Designing a minibinder against antitoxin HicB

The surface of antitoxin HicB that this binder covers combines beta strands, a neighboring helix and nearby loops, with a mix of nonpolar, polar and acidic side chains. The 70-residue minibinder lays two helices across it.

Target sequence: MKGLTMKTIKVIIEQAEHNYCAYLEGISGFTTIGSTIEELKANMCEVIKIMKDECEEHNYEFPEELKGEYELLYQMDVKSVLEFYTGIFTKAGLERITGINQKQLWHYASGGRRPRPEQALKIETALHKLGKELLSINL

Starting binder: NIEELEEEIAELEYLQKEKFEEAAELDAIKDSQSPEVKAELKRIIRDNVVDIPLYAMAIDRAEKEIAAQQ

Computed backbone of the complex, before any changes:
Amino acid sequence: MKGLTMKTIKVIIEQAEHNYCAYLEGISGFTTIGSTIEELKANMCEVIKIMKDECEEHNYEFPEELKGEYELLYQMDVKSVLEFYTGIFTKAGLERITGINQKQLWHYASGGRRPRPEQALKIETALHKLGKELLSINL
Amino acid sequence: NIEELEEEIAELEYLQKEKFEEAAELDAIKDSQSPEVKAELKRIIRDNVVDIPLYAMAIDRAEKEIAAQQ
């Protein structure tokens, strides 16, 4: 069994004001939306399935990357996440939460600099910790 | 005839953008509607989203035709 060689296709999620949108990295035209991440993931799988069935029915060429076994790796776009949360937190608040300098956070949010994986993980970890603290609030 | 194919591609790209924008607008309001309206909006949203890759395949076919004529 060669399951360890299964290819991975990246799905980029952008957080918008009212919902999420997603697209396949490197495969044009496959986009979807959803009100929650769970809904978005289900919708992407459905779109791929519908398109596979449509291509088979009409003998159209289906993207080679989507044939065979693969897994979808969902990654949120750091720029869009930071842009969203700058509407909720102050610059100082985001720095306190993430431990990343305000000026650097603005570079990421504006798209002027892409965070390295270590910095992206630091942001993710901080937001996850905040989420756990928020859920523990008992009023 | 290449010019006609290029115009078709531009139109399809415009339609993709329109389909995505309509789907996003409807998705933003669907949860504030009655259950019957929400179900109808979900169906419309799905139809719009599925059109986008269909148009992408039509664009690919037109691009291949242009390449074949050159």

None of these binders has been made or assayed, so all structures and outcomes are predictions. Each variant mutates the current lead, the best binder so far, and is compared with it.

1. Q: What does V49F + P53H + M57Y, placing aromatic rings along helix 2, do? A: It is predicted to impair binding. Phe49 extends valine's contact with target Thr32 to Thr31 and Ile33, while binder His53 and Tyr57 hydrogen-bond to the target backbone. However, position 57 gives up target Met51 and Cys55, and binder Arg61 leaves target Tyr60. The combined bulk may fit poorly.

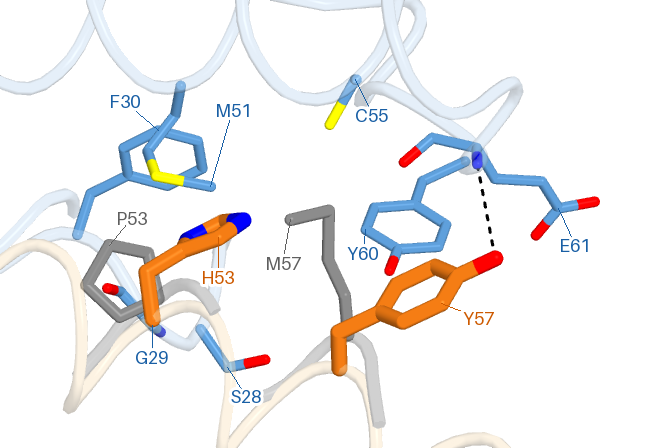
P53H and M57Y, with old side chains gray and new ones orange, lie near target Gly29, Met51, Tyr60 and Glu61 in blue. Dashes in these pictures mark polar contacts in a single prediction; the discussion ignores those that don't recur across predictions.

2. Q: How does F20N + R61W, one mutation in each helix, fare? A: Computed binding drops sharply. Beforehand, binder Phe20 rests on target strand residues Cys21 and Ile33, and binder Arg61 on target Tyr60. The variant cannot be placed reliably, so its contacts are unknown. Losing the nonpolar ring at 20 is a plausible cause, though Trp61 may contribute.

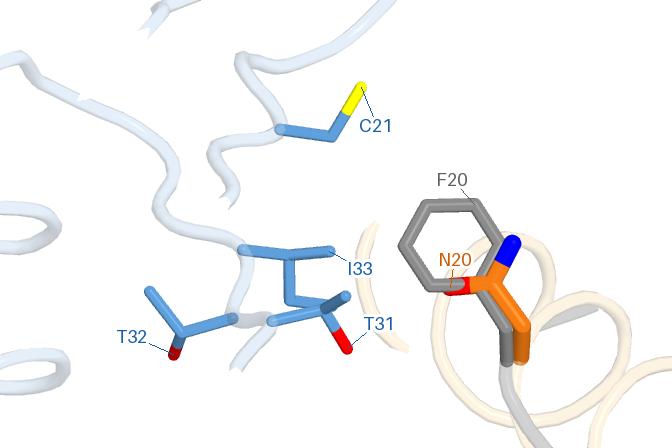
F20N is shown with target Cys21, Thr31 and Ile33.

3. Q: What comes of the conservative pair V49L + R61K in helix 2? A: It is favored by the calculation and becomes the current lead. Leu49 keeps valine's contact with target Thr32 and adds Ile33, while binder Lys61 lies against target Tyr60 as arginine did. Leucine's longer reach toward the strand may explain the gain, but neither mutation is tried alone.

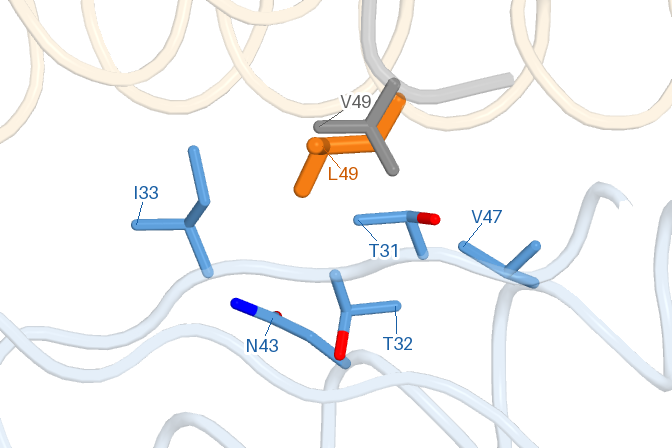
V49L appears beside target Thr32, Ile33 and Val47.

4. Q: What happens with F20L + A23P + L49F, spanning both helices? A: The variant scores far below the current lead. No dependable bound structure emerges to show what becomes of the strand contacts made by binder Phe20 and Leu49. Proline, lacking a backbone NH, could disrupt helix 1, and Leu20 offers less surface than a ring.

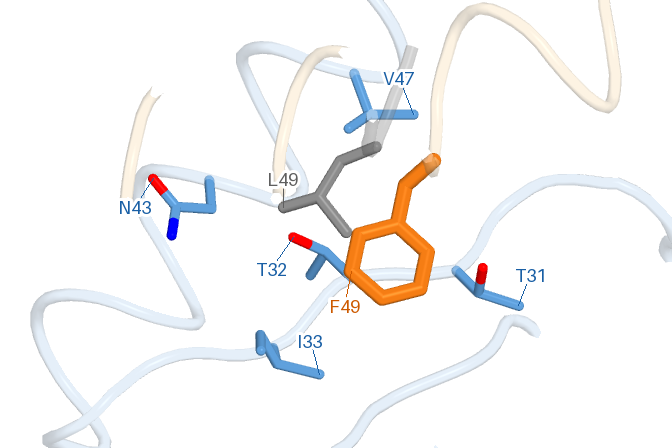
L49F is drawn with target Thr31, Thr32 and Ile33.

5. Q: How does the more polar A24S + L49N + I52R compare? A: Computed binding goes down. Ser24, like alanine, only grazes the target. Binder Arg52 gains hydrogen bonding to target Thr31, but binder Asn49 loses leucine's packing against target Thr32 and Ile33. The new polar bonds probably cannot repay that loss.

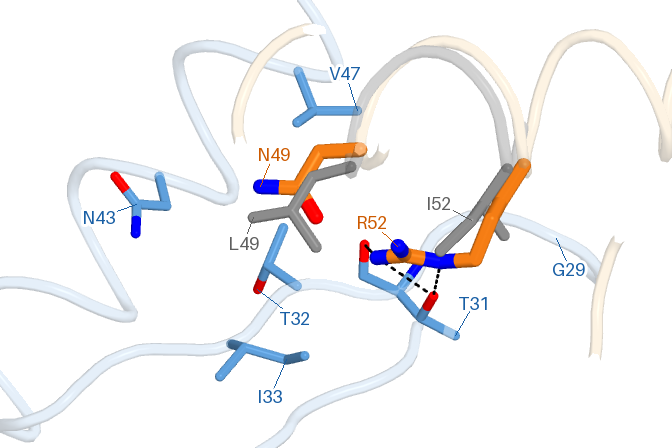
L49N and I52R are shown near target Gly29, Thr31 and Thr32.

6. Q: What does A24M, lengthening a side chain in helix 1, do? A: It is predicted to improve binding and is carried forward. Alanine hardly reaches target Asn19 and Ile33, whereas methionine settles against both and Cys21, with a backbone hydrogen bond to Asn19. This lone mutation earns the credit, probably because its flexible, nonpolar chain fills space over the strands.

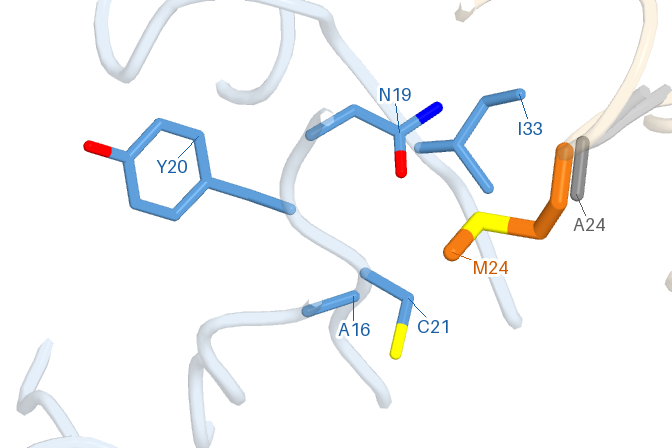
A24M appears with target Asn19, Cys21 and Ile33.

7. Q: What about D27E, which lengthens an acid in helix 1? A: The calculation disfavors it. Glu27 trades aspartate's hydrogen bond to target Asn19 for bonds to Ser35 and stays near the like-charged Glu39. Binder Met24 also slips off target Cys21. The longer acid may disturb the local fit, though the contacts do not settle this.

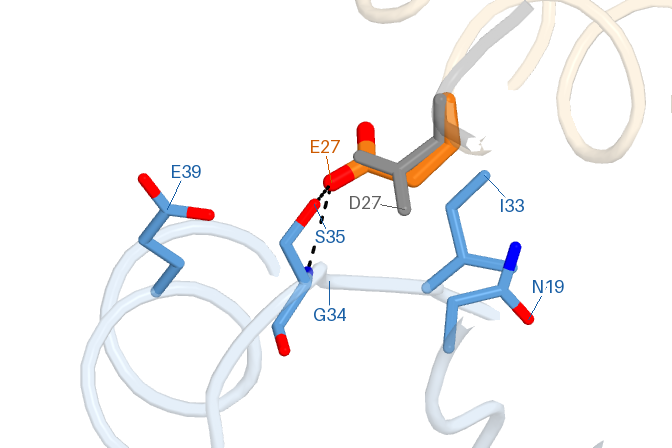
D27E is shown among target Asn19, Ser35 and Glu39.

8. Q: Where does L49I + L54A, in helix 2, land? A: Computed binding is about unchanged, and the current lead stays. Ile49 keeps target Ile33 but loses Thr32 and Asn43. Binder Ala54 keeps target Met51 but loses Tyr60. Those lost contacts seem dispensable here, perhaps offset by new packing elsewhere.

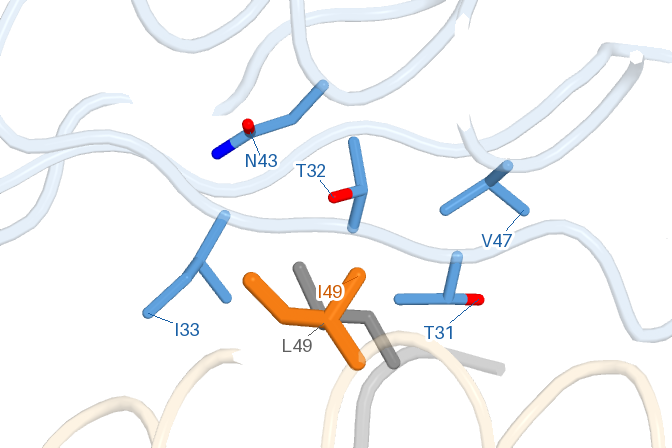
L49I is drawn beside target Thr32, Ile33 and Asn43.

9. Q: What follows from A23L + K30E + L49F, which includes a charge reversal in helix 1? A: It is predicted to be severely damaging. Binder Lys30 makes a salt bridge with target Glu39 and a hydrogen bond to Ser35, and glutamate makes neither. Binder Phe20 also loses its strand contacts, although Phe49 still meets the strand and Leu23 remains peripheral. The reversed charge and disengaged Phe20 are both plausible causes.

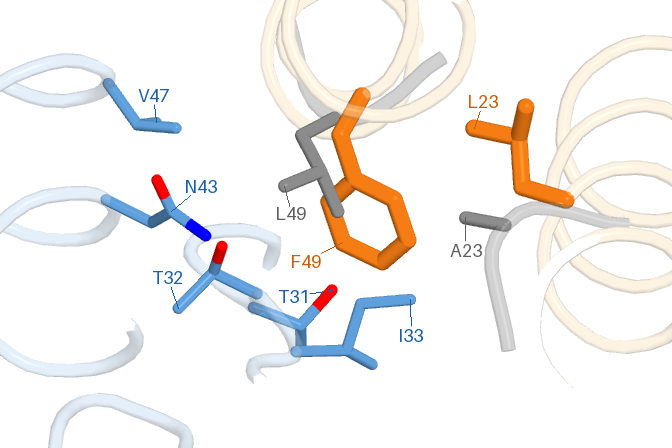
L49F and A23L appear with target Thr31, Thr32 and Ile33.

10. Q: How does D27E + R46E + A58T perform? A: It scores below the current lead. In helix 2, Arg46's salt bridge with the target's Glu46 gives way to two neighboring acids, which likely repel. Binder Thr58 loses alanine's contact with target Tyr60. Since D27E is unfavorable alone, the other mutations' share is uncertain.

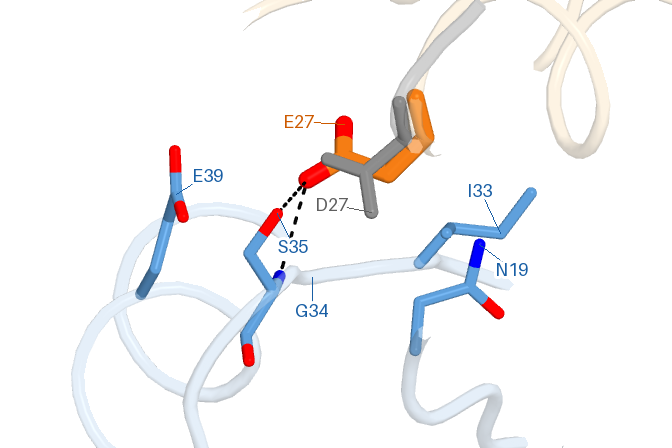
D27E is shown near target Asn19, Gly34 and Ser35.

11. Q: What is the effect of F20I + L49W + V50R? A: Computed binding falls steeply. Binder Arg50 gains a salt bridge with target Glu46, but binder Ile20 no longer reaches target Cys21, and position 49 shifts from target Ile33 toward the target helix. The bridge from binder Lys30 to target Glu39 also disappears. Less bulk at 20 and more at 49 and 50 may unseat the binder.

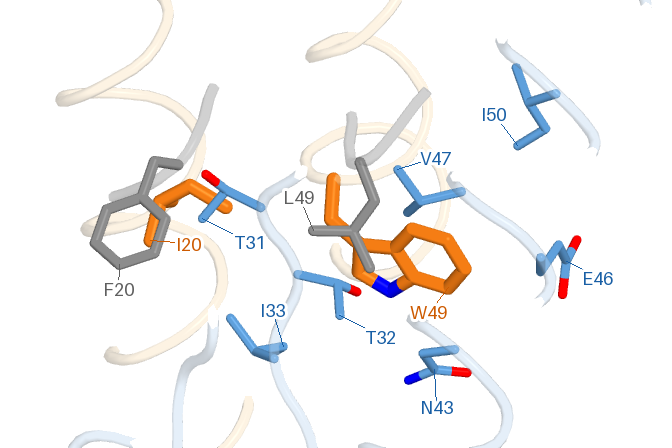
L49W and F20I are drawn with target Ile33, Asn43, Glu46 and Val47.

12. Q: What does M24E, adding a charge to helix 1, do? A: It is predicted to impair binding. Glu24 merely brushes target Ala16, Asn19 and Ile33, losing methionine's packing and backbone hydrogen bond. The two side chains are similar in length, which suggests that this site needs nonpolar character as well as reach.

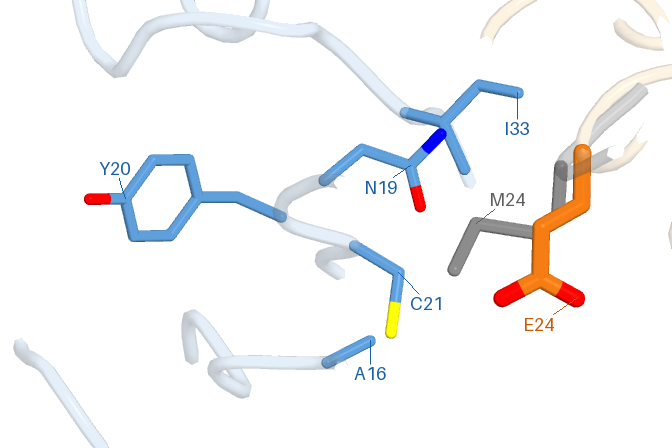
M24E appears beside target Asn19, Cys21 and Ile33.

13. Q: How does L49S + M57K + A58K, making helix 2 more polar, fare? A: It is disfavored by the calculation. Ser49 loses leucine's hold on the strand. Lys57 bonds to the backbone of target Glu61 but gives up Phe30 and Pro63, and binder Lys58 only skims target Tyr60. Reduced nonpolar packing is the likely cost.

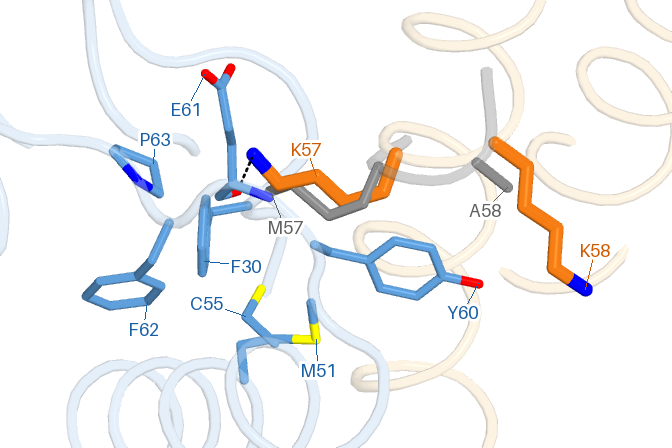
M57K and A58K are shown with target Cys55, Tyr60 and Glu61.

14. Q: What about the nonpolar pair L49F + M57V? A: It is predicted to be tolerated, without displacing the current lead. Phe49 covers target Thr31, Thr32 and Ile33, while binder Val57 exchanges methionine's broad packing for contact with target Glu61. Phenylalanine at 49 is therefore not always harmful, which points toward its partner mutations in variants 1, 4 and 9.

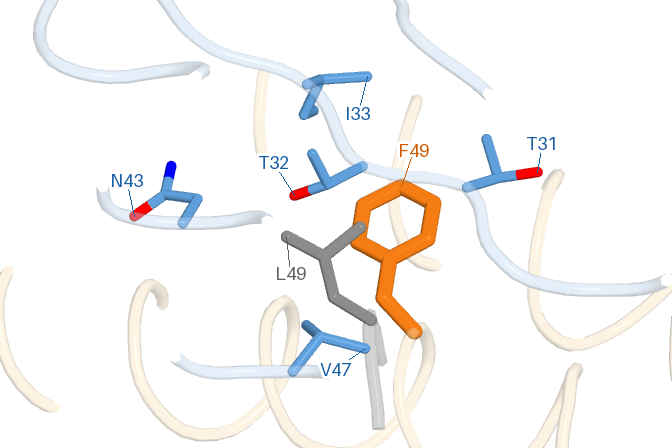
L49F is drawn near target Thr31, Ile33 and Asn43.

15. Q: Where does D27N + L49F + P53I leave the design? A: Computed binding holds roughly level, so the current lead remains. Asn27 removes a like charge near target Glu39 but loses the hydrogen bond to Asn19. Binder Phe49 again covers the strand, and Ile53 adds target Val47, while binder Met24 leaves target Cys21. Gains and losses may cancel.

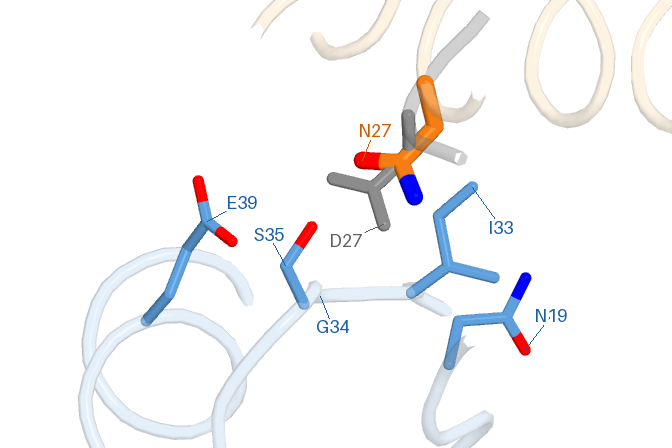
D27N appears with target Asn19, Ile33 and Glu39.

16. Q: What comes of P53A + M57I + A58G in helix 2? A: It scores above the current lead and replaces it. Ala53 keeps target Met51 and forms a backbone-to-backbone hydrogen bond with Gly29. Binder Ile57 retains only target Tyr60, and binder Gly58 has no lasting contact. Replacing proline frees a backbone NH and may relax the helix, though that effect is not isolated.

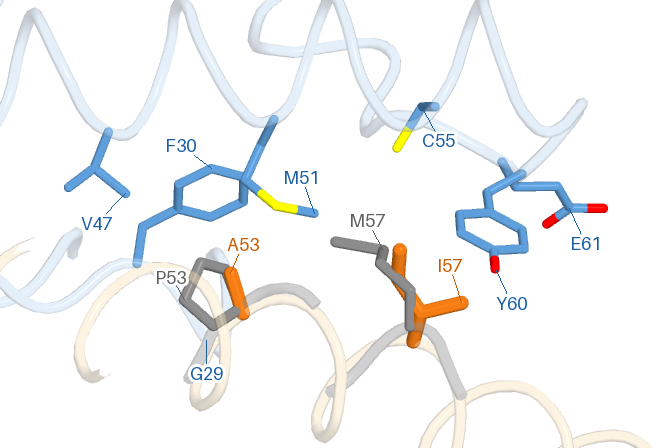
M57I and P53A are shown beside target Gly29, Met51 and Tyr60.

17. Q: What does K19H + I57M, restoring methionine in helix 2, change? A: Predicted binding is much the same, and neither mutation is kept. Binder position 19 makes no stable contact before or after. Met57 regains target Phe30, Cys55 and Pro63 alongside Tyr60, so broader contact does not necessarily bring a computed gain.

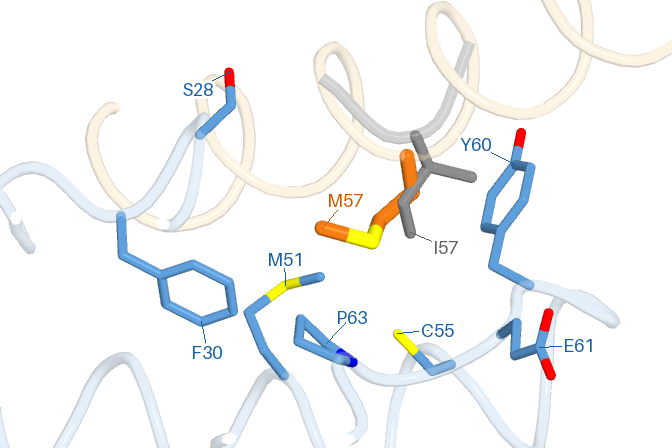
I57M is drawn among target Phe30, Cys55, Tyr60 and Pro63.

18. Q: How does F20D + L49G, one mutation in each helix, compare? A: The calculation strongly disfavors it. Asp20 loses the ring's packing on target Cys21, Thr31 and Ile33, and binder Gly49 scarcely meets the surface that leucine covers. Binder Met24 loses contacts too. Removing both nonpolar side chains probably leaves the strands poorly covered.

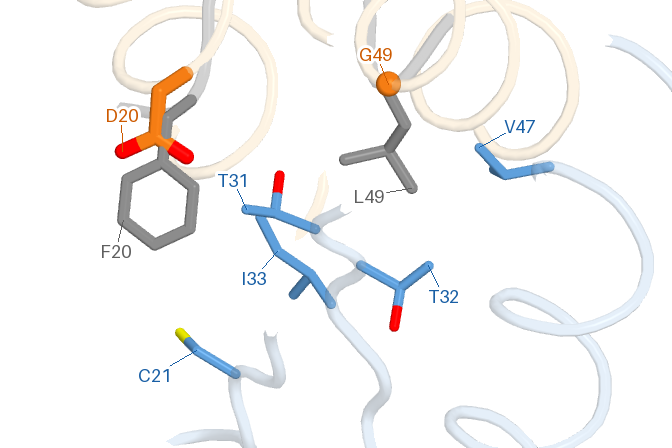
L49G and F20D appear with target Cys21, Thr31, Ile33 and Val47.

The best design overall is variant 16, which carries A24M + V49L + P53A + M57I + A58G + R61K. It is predicted to bind far better than the starting design, and its interface is modelled with confidence.

Final binder: NIEELEEEIAELEYLQKEKFEEAMELDAIKDSQSPEVKAELKRIIRDNLVDIALYAIGIDKAEKEIAAQQ

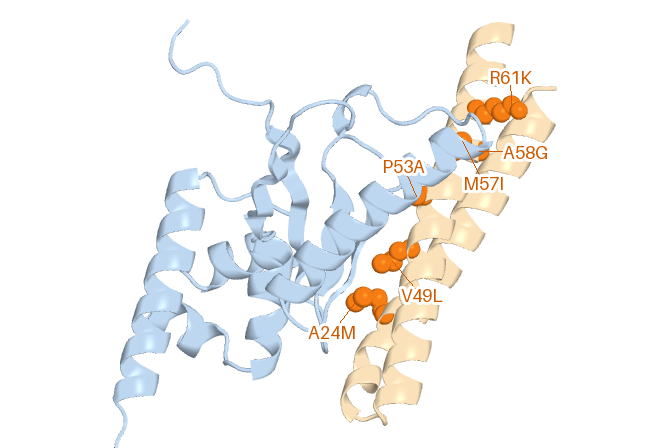
The whole final complex shows the target in pale blue, the binder in pale orange and side chains that differ from the start as orange spheres.

The predictions favor, above all, nonpolar coverage of the target strands around Cys21 and Thr31 to Ile33, supplied by binder Phe20, Met24 and Leu49. Met24 has the cleanest support, outscoring both alanine and glutamate in single mutations. Every variant replacing Phe20 fares far worse, though always with other mutations present. Position 49 suits leucine and can accommodate isoleucine or phenylalanine.

Around this core, the favored design pairs binder Lys30 and Arg46 with target Glu39 and Glu46, and keeps the short binder Asp27 bonded to target Asn19. Binder Ala53 bonds to the backbone of target Gly29, while binder position 57 accepts several nonpolar side chains near the target's Tyr60 loop.

The calculations argue against glutamate at binder positions 24 and 27. Less directly, through combined mutations, they also discourage acids at 30 and 46, proline within helix 1, and tryptophan, glycine or small polar residues at 49. Added hydrogen bonds and salt bridges are not expected to make up for lost packing on the strands.